The binder covered a surface of a pentapeptide repeat-containing protein from vascular plants (Tracheophyta) that was formed mostly by loops, with a small contribution from a helix. Exposed aromatic and aliphatic side chains lay there among charged and polar ones.

Target sequence: MRGADLSGQDLRGAVFAACDCRKINLRGSNLDSSTDTFAGFEGGDLQDTSWVQALADRVVFRMTNLQNAIFTNAILTGSQFDGADITGADFTEAILDNYQRLKLCKRATGTNSITGVETRESLACS

Starting minibinder, 84 residues: DNIDFDVDDLESIKELLKEYGDDEEFLRLFMKEFVRNRRKYRHDKKKAKKLAEILDLFVEVVGPDKYDKVDREYEESEDDDDDN

Structure prediction before any mutation:
Amino acid sequence: MRGADLSGQDLRGAVFAACDCRKINLRGSNLDSSTDTFAGFEGGDLQDTSWVQALADRVVFRMTNLQNAIFTNAILTGSQFDGADITGADFTEAILDNYQRLKLCKRATGTNSITGVETRESLACS
Amino acid sequence: DNIDFDVDDLESIKELLKEYGDDEEFLRLFMKEFVRNRRKYRHDKKKAKKLAEILDLFVEVVGPDKYDKVDREYEESEDDDDDN
């Protein structure tokens, strides 16, 4: 799935488990309730995506554009966000280990354009 | 040498990590068991929270650098398994 253009799609409940999805374009897509365990999105464009209640544990989000992404109630345990742009992302009630959460807090900024929640507040940074 | 841990028993998991945390083969097997439990309980939010606590415990006991190394090595082994 490298470099595929799946922008603006209704992908609710889709299965991307173990997908080699590097540099995928998912901009504006709805991945609510998706199963993404072990997927690799490195370098992908995930701006304005929704992952509400997604199973996104051990996902590689390295170097992704996650601006304004919504992760409300998503399971994100062990997922990697190094180099990702999380400006305006909303992690409200996401299940995330403190190790990754504190790393994200070092660069959390912005407010989600849909939910109105500040990224910093959604991660309970300070 | 087999690692089966009870995700609800953080104390016993901590003791295993303290006793065997210097053994690279143990840590490799521990990560495999951890991942197996995440797959098993992927739809169980209570167990997902406990597994997040176990990950934090792993980092606390062996340190972030060693955790990252084991984590990266596991990730790379999964990629190799998919190259068929």
């Amino acid at each position: 799935m490298r470099g595929a253009d799946l922008s603006g799609q209704d992908l609710r409940g889709a299965v991307f488990a173990a997908c080699d999805c590097r540099k995928i374009n998912l901009r504006g897509s709805n991945l609510d309730s998706s199963t993404d365990t072990f997927a690799g999105f490195e370098g992908g464009d995930l701006q304005d995506t929704s992952w509400v209640q997604a199973l996104a544990d051990r996902v590689v989000f390295r170097m992704t554009n996650l601006q304004n992404a919504i992760f409300t109630n998503a399971i994100l345990t062990g997922s990697q966000f190094d180099g990702a742009d999380i400006t305006g992302a909303d992690f409200t009630e996401a299940i995330l280990d403190n190790y990754q959460r504190l790393k994200l807090c070092k660069r959390a900024t912005g407010t989600n354009s849909i939910t109105g929640v500040e990224t910093r507040e959604s991660l309970a940074c300070s | 040498d087999n690692i089966d841990f009870d995700v609800d028993d953080l104390e016993s998991i901590k003791e295993l990590l303290k006793e065997y945390g210097d053994d690279e083969e143990f840590l490799r097997l521990f990560m495999k068991e951890f991942v197996r439990n995440r797959r098993k309980y992927r739809h169980d939010k209570k167990k997902a929270k406990k597994l997040a606590e176990i990950l934090d415990l792993f980092v606390e006991v062996v340190g972030p650098d060693k955790y990252d190394k084991v984590d990266r090595e596991y990730e790379e082994s999964e990629d190799d398994d998919d190259d068929n």

Helix 2 of the starting binder lay against target Phe38 and Arg58, and the following loop touched target Leu55. Helix 3 ran across target Ile75, Ile95 and Asp97 toward Tyr99, while helix 4 met target Tyr99, Gln80, Arg58 and Arg62. All structures and outcomes were computed rather than measured, with binding judged by how a structure prediction model rated each mutant's interface.

## Mutant 1: P64A

The P64A mutation in binder helix 4 lowered computed binding relative to the starting design, which served as the current lead. Pro64 had rested against target Tyr99. The model could not place the mutant reliably, so its contacts were unknown, but alanine may have offered the aromatic ring a poorer surface than proline did.

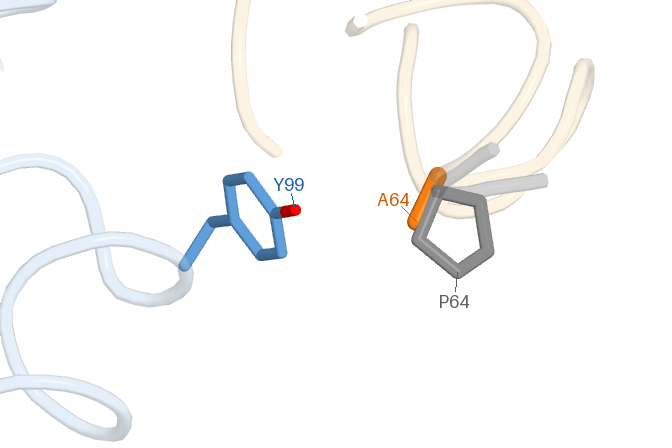
The P64A mutation beside target Tyr99, with the old side chain in gray, the new one in orange and the target residue in blue. Here and below, any dashes link polar atoms that lie close in one sampled model; only those that persist from model to model count as bonds in the text.

## Mutant 2: P64M

With P64M at the same position, computed binding fell sharply, and no dependable complex emerged. Since both a small and a long nonpolar replacement did worse, the fit against target Tyr99 probably relied on proline's ring shape or its restraint of the backbone more than on hydrophobicity alone.

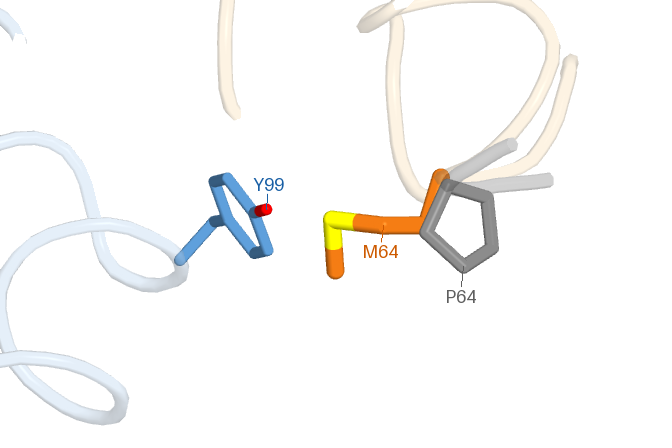
The P64M mutation, shown with target Tyr99.

## Mutant 3: R42M

R42M, in the binder loop between helices 2 and 3, made the design less likely to bind, by the model. Arg42 had lain against target Leu55, a contact that methionine might seem able to preserve. The mutant's position was uncertain, and the earlier contact alone did not explain the preference for arginine.

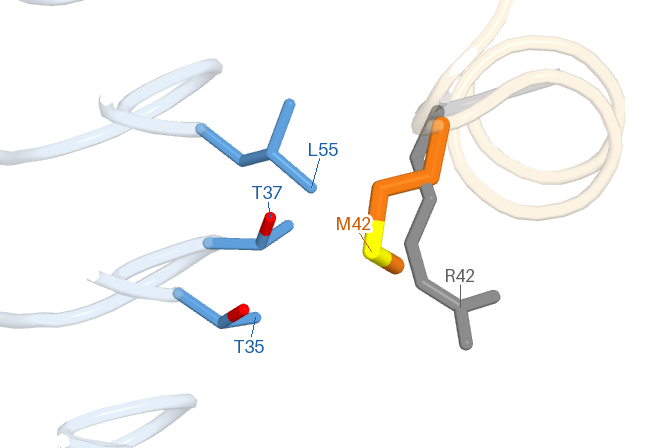
The R42M mutant laid onto the lead's pose, with target Thr35, Thr37 and Leu55.

## Mutant 4: D71N

Computed binding went down with D71N in binder helix 4. Asp71 had formed a salt bridge and a backbone hydrogen bond with target Arg58, and had hydrogen-bonded to target Gln80. Asparagine has nearly the same shape without the charge, so loss of the salt bridge was a plausible cause, although no reliable structure was available to confirm it.

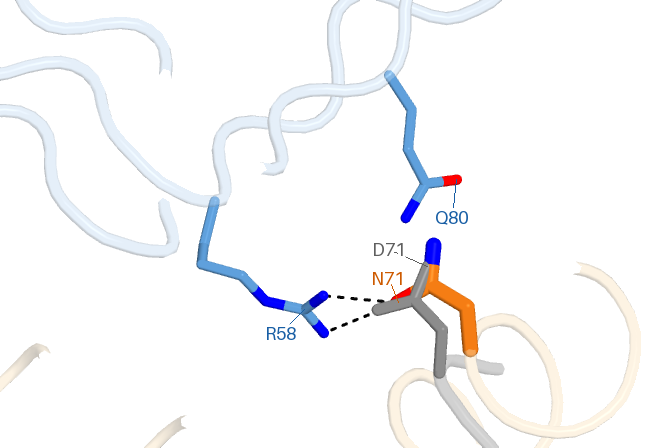
The D71N mutation with target Arg58 and Gln80.

## Mutant 5: L55Y

The L55Y mutation in binder helix 3 produced a large drop in computed binding. Binder Leu55 had sat against target Asp97. The model found no convincing arrangement for the tyrosine mutant, whose larger, rigid ring may have been hard to accommodate where the helix passed close to the target.

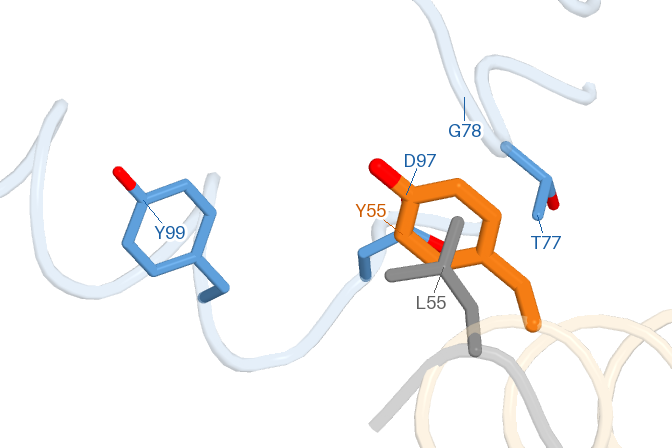
The L55Y mutation among target Thr77, Gly78, Asp97 and Tyr99.

## Mutant 6: D56H

By the model, D56H in helix 3 left the binder far less likely to bind. Asp56 had been close to the like charge of target Asp97, but it had also touched target Asn98 and hydrogen-bonded to the backbone of Asn98 and Tyr99. A short carboxylate is well suited to accepting hydrogen bonds from backbone amides, and that benefit probably outweighed the repulsion. The histidine's contacts could not be assigned.

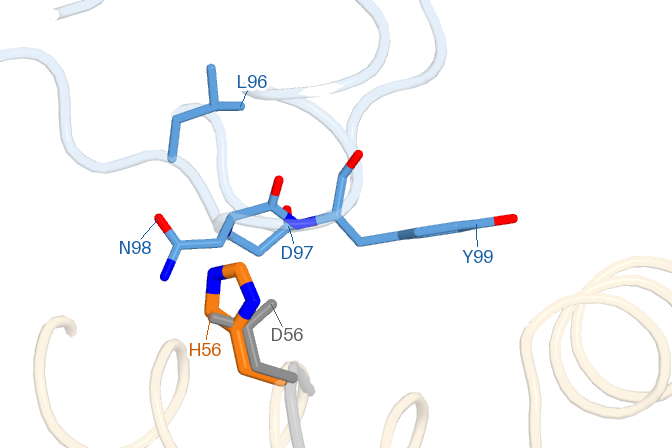
The D56H mutant superimposed on the lead's pose, with target Leu96, Asp97, Asn98 and Tyr99.

## Mutant 7: D68T

D68T in binder helix 4 reduced computed binding. Asp68 had both leaned on target Tyr99 and hydrogen-bonded to it. The mutant complex was too uncertain to interpret, but threonine, which is neutral and branches close to the backbone, may have been a poorer partner for the tyrosine hydroxyl.

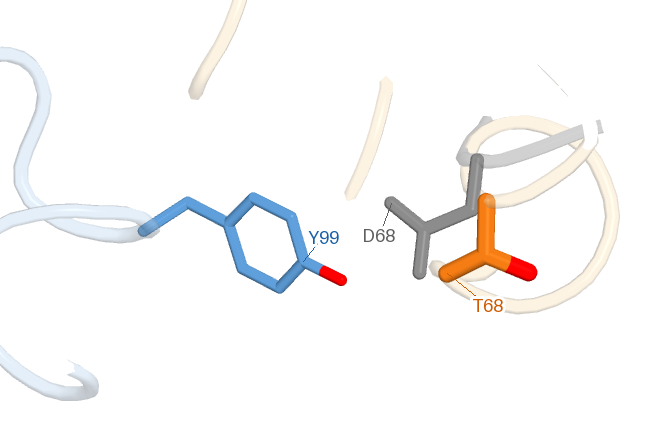
The D68T mutant overlaid on the lead's pose next to target Tyr99.

## Mutant 8: D71E

Computed binding went down steeply with D71E in binder helix 4. Glutamate kept the charge that had paired Asp71 with target Arg58 but carried it one methylene farther out, and the model no longer settled on a bound arrangement. Taken with D71N, this suggested that the site beside target Arg58 and Gln80 needed both the charge and the short reach of aspartate.

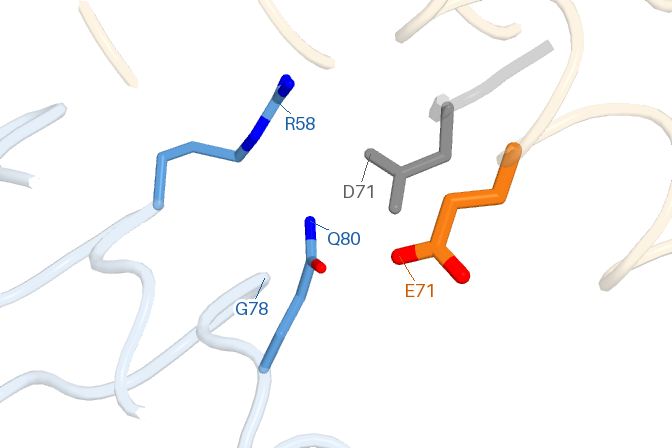
The D71E mutation near target Arg58, Gly78 and Gln80.

## Mutant 9: F34Y

The F34Y mutant, altered in binder helix 2, was less likely to bind, according to the model. Phe34 had only grazed target Thr77, and the mutant could not be positioned with confidence. So marginal a contact did not account for the cost of adding a hydroxyl. The starting design remained the current lead.

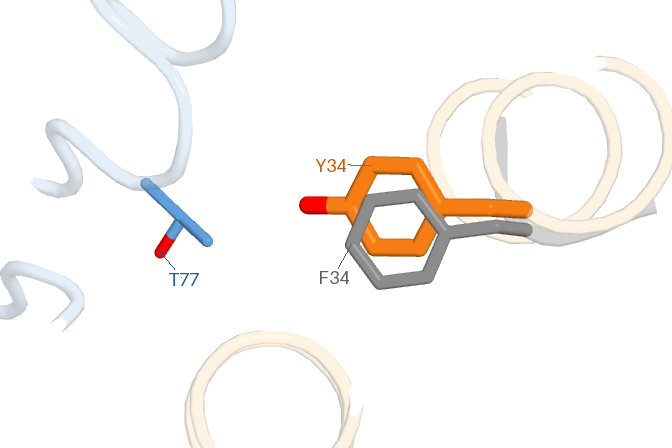
The F34Y mutation, shown with target Thr77.

## Mutant 10: E75R

Computed binding went up sharply with E75R in binder helix 4, and this mutant became the current lead. Glu75 had formed a salt bridge with target Arg62. The new arginine instead hydrogen-bonded to the backbone of target Arg58 and Gly78 and lay against target Arg58 and Gln80.

The mutation thus gave up a salt bridge and brought a positive charge near target Arg58. Arginine's long side chain ends in a group that readily donates hydrogen bonds to backbone carbonyls, and those bonds, with the added packing, apparently more than repaid both costs.

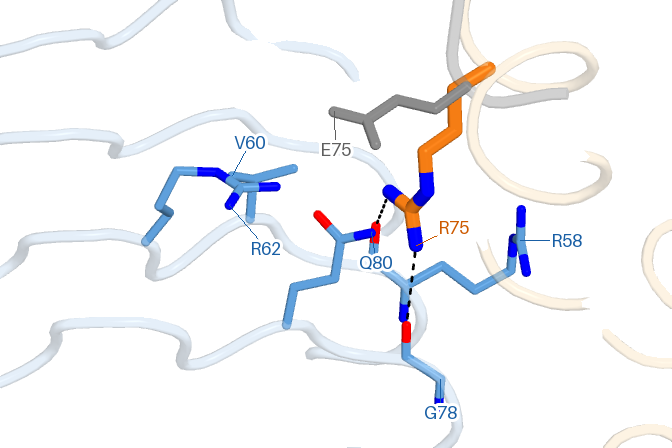
The E75R mutation with target Arg58, Val60, Arg62, Gly78 and Gln80.

## Mutant 11: V59A

Adding V59A in binder helix 3 to the E75R lead greatly lowered computed binding. Val59 had pressed against target Tyr99, alongside binder Pro64, Tyr67 and Asp68. No trustworthy complex was obtained, but trimming valine to alanine would be expected to leave a gap in this enclosure around the ring.

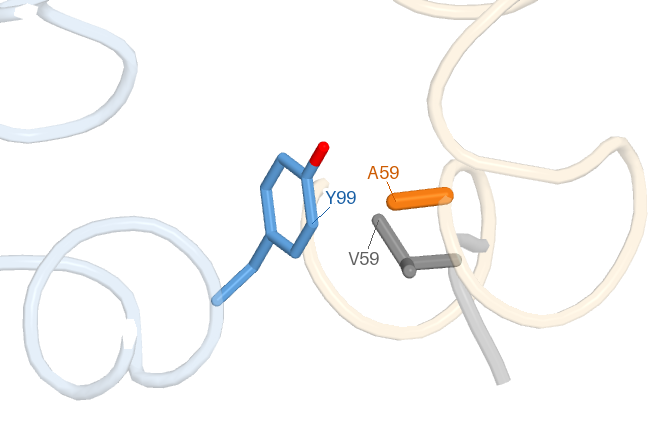
The V59A mutation beside target Tyr99.

## Mutant 12: F34Q

F34Q in binder helix 2 brought computed binding down. The glancing contact of Phe34 with target Thr77 gave way to no persistent contact, and binder Ala48 lost its packing against target Ile75. Because tyrosine had also done worse here, phenylalanine may have served mainly as a nonpolar support for the binder's own helices.

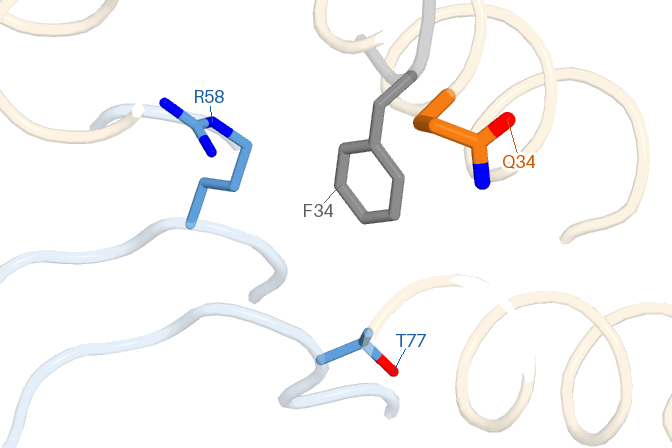
The F34Q mutation with target Arg58 and Thr77.

## Mutant 13: A52G

With A52G in helix 3, the model rated the binder less likely to bind. Ala52 had touched target Asp97, whereas glycine made no lasting contact and the binder shifted. Binder Arg38 traded the salt bridge it made with target Asp57 in the current lead for one with target Asp97. Binder Arg42 gained a hydrogen bond and packing with target Thr37, while binder Lys45 came away from target Ile95. Alanine's methyl group probably helped to seat the helix, which glycine may also have made more flexible.

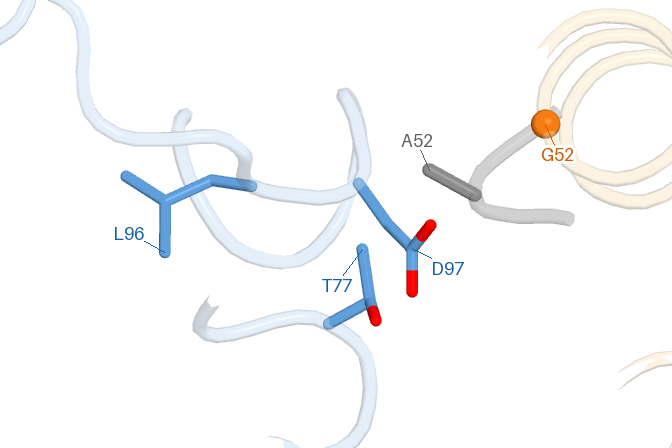
The A52G mutation near target Thr77, Leu96 and Asp97.

## Mutant 14: D68I

A large fall in computed binding followed D68I in binder helix 4. The isoleucine side chain could not reproduce the hydrogen bond between Asp68 and target Tyr99. The mutant's placement was unresolved, but nonpolar bulk appeared to be no substitute for that polar contact.

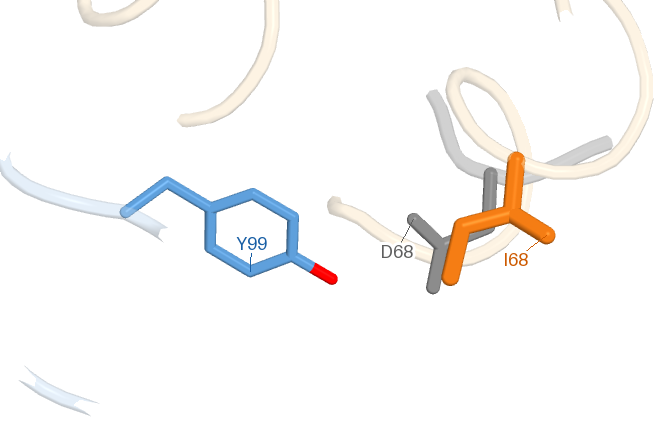
The D68I mutant laid onto the lead's pose, with target Tyr99.

## Mutant 15: D68M

D68M, at the same binder position, made the design much less likely to bind in the model, again without a reliable complex. Methionine is flexible and unbranched, so branching alone could not explain the results at this site. All three replacements removed the carboxylate that had engaged target Tyr99, which was the likeliest common cause.

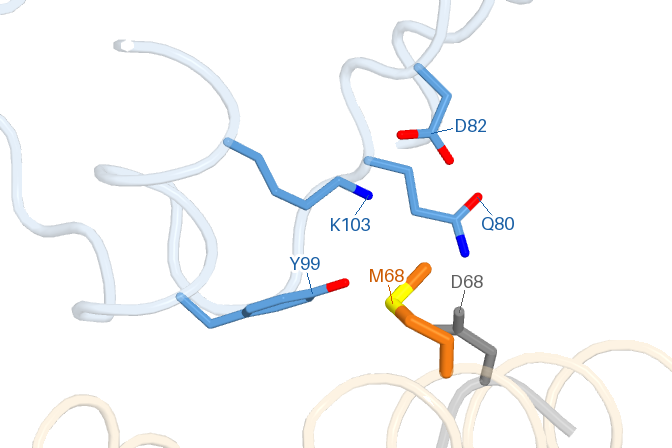
The D68M mutation among target Gln80, Asp82, Tyr99 and Lys103.

## Mutant 16: K45R

The K45R mutation in binder helix 3 raised computed binding and was carried forward with E75R in the current lead. Lys45 had simply rested on target Ile95. Arginine kept that contact, added packing against target Asn73 and hydrogen-bonded to the backbone of target Asn73 and Glu93. As the charge was unchanged, the gain probably came from the broad guanidinium group, which can bridge separate backbone carbonyls.

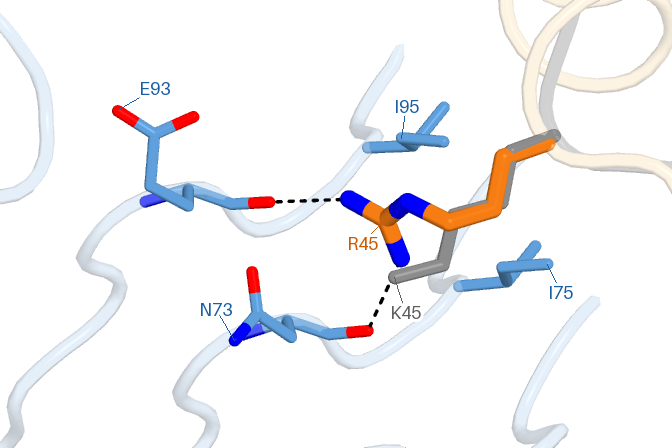
The K45R mutation with target Asn73, Ile75, Glu93 and Ile95.

## Mutant 17: V35M

Computed binding went down when V35M was added in binder helix 2. Methionine lay against target Phe38 and Arg58, as valine had. Elsewhere, binder Tyr74 gained contact with target Phe38, and binder His43 lost contact with target Leu55. The longer side chain may have disturbed the seating of the adjacent loop, though the contacts gave no clear explanation.

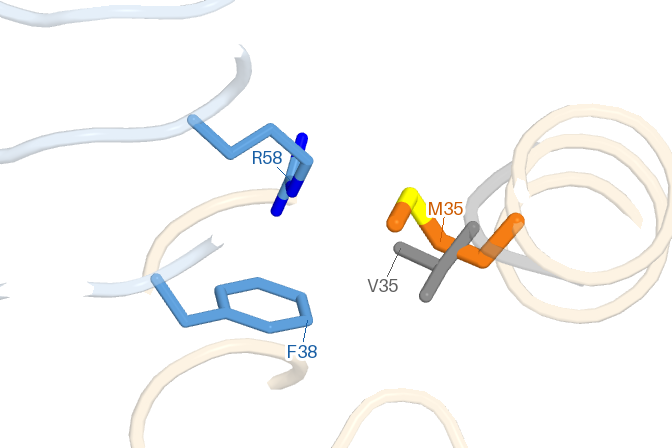
The V35M mutation beside target Phe38 and Arg58.

## Mutant 18: R38T

By the model, R38T in binder helix 2 was less likely to bind than the current lead. Threonine still touched target Asp57 but lacked the salt bridge that Arg38 had made with it. Binder His43, Ala48 and Ala52 also lost their packing against target Leu55, Ile95 and Asp97, respectively, while binder Asp56 gained a hydrogen bond to target Asn98. The salt bridge may therefore have helped to hold neighboring parts of the interface in place.

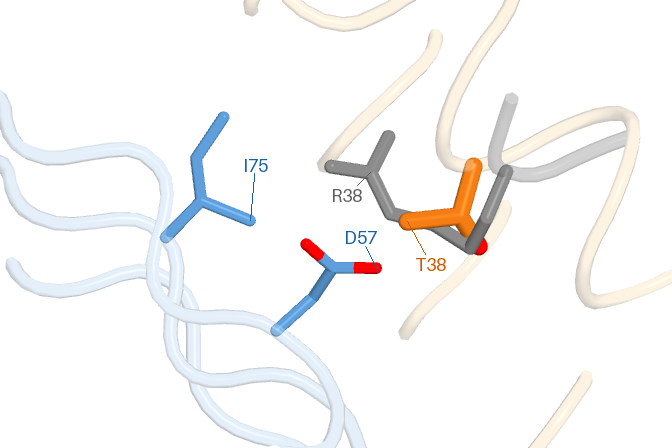
The R38T mutation with target Asp57 and Ile75.

## Mutant 19: R45H

R45H in binder helix 3 sent computed binding down steeply. Histidine lay against target Ile75 and Ile95 but did not keep the hydrogen bonds to the backbone of target Asn73 and Glu93. Binder Arg75 also lost its hydrogen bond to the backbone of target Arg58, and binder Ala52 left target Asp97, although binder Asp56 gained a hydrogen bond to target Asn98. Like the comparison with lysine, this suggested that packing at position 45 was worth less without arginine's bonds to the backbone.

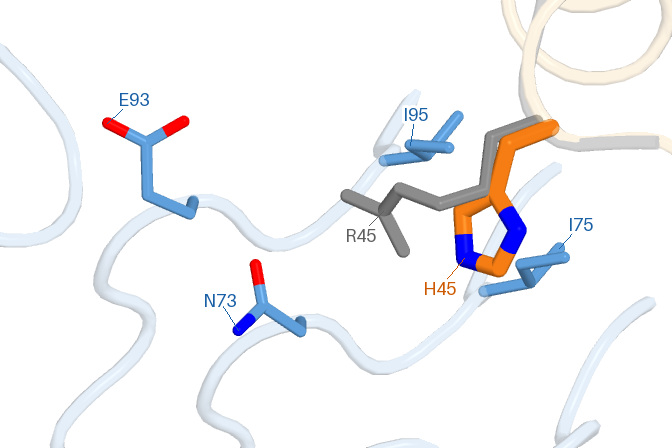
The R45H mutation near target Asn73, Ile75, Glu93 and Ile95.

## Final design and interface preferences

The best design overall carried E75R and K45R. It was far more likely to bind than the starting design, by the model, and its interface was predicted with confidence.

Final sequence: DNIDFDVDDLESIKELLKEYGDDEEFLRLFMKEFVRNRRKYRHDRKKAKKLAEILDLFVEVVGPDKYDKVDREYRESEDDDDDN

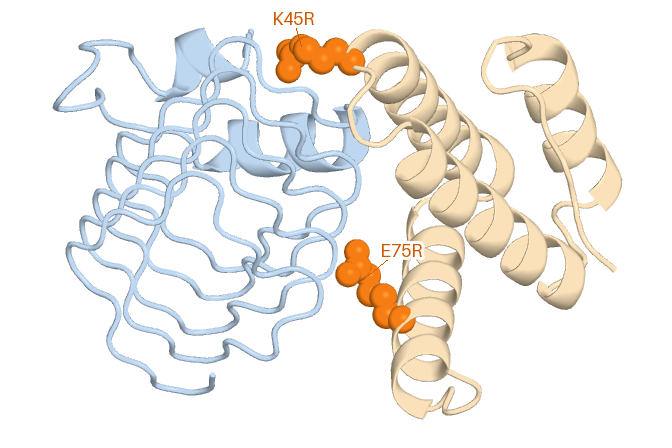
The whole final complex, with the target in pale blue, the binder in pale orange and the mutated binder side chains Arg45 and Arg75 as orange spheres.

The predictions favored a binder whose side chains hydrogen-bonded to the target's exposed backbone. Binder Arg45 did so at target Asn73 and Glu93, binder Arg75 at target Arg58 and Gly78, and binder Asp56 at target Asn98 and Tyr99. A nearby like charge was tolerated at binder positions 56 and 75. Salt bridges were favored between binder Arg38 and target Asp57, and between a short aspartate at binder position 71 and target Arg58.

Around target Tyr99, the model preferred compact nonpolar packing from binder Val59 and Pro64 and a hydrogen bond from binder Asp68. Binder Tyr67 also lined this site but was not varied. Elsewhere in the binder, Ala52 and Leu55 were preferred against target Asp97 and Val35 against target Phe38, while Phe34 and Arg42 were favored for reasons the contacts left unclear. The predictions argued against replacing the aspartates at binder positions 56, 68 and 71, trimming positions 52 and 59, enlarging positions 35 and 55, or exchanging the arginines at positions 38, 42 and 45 for shorter side chains.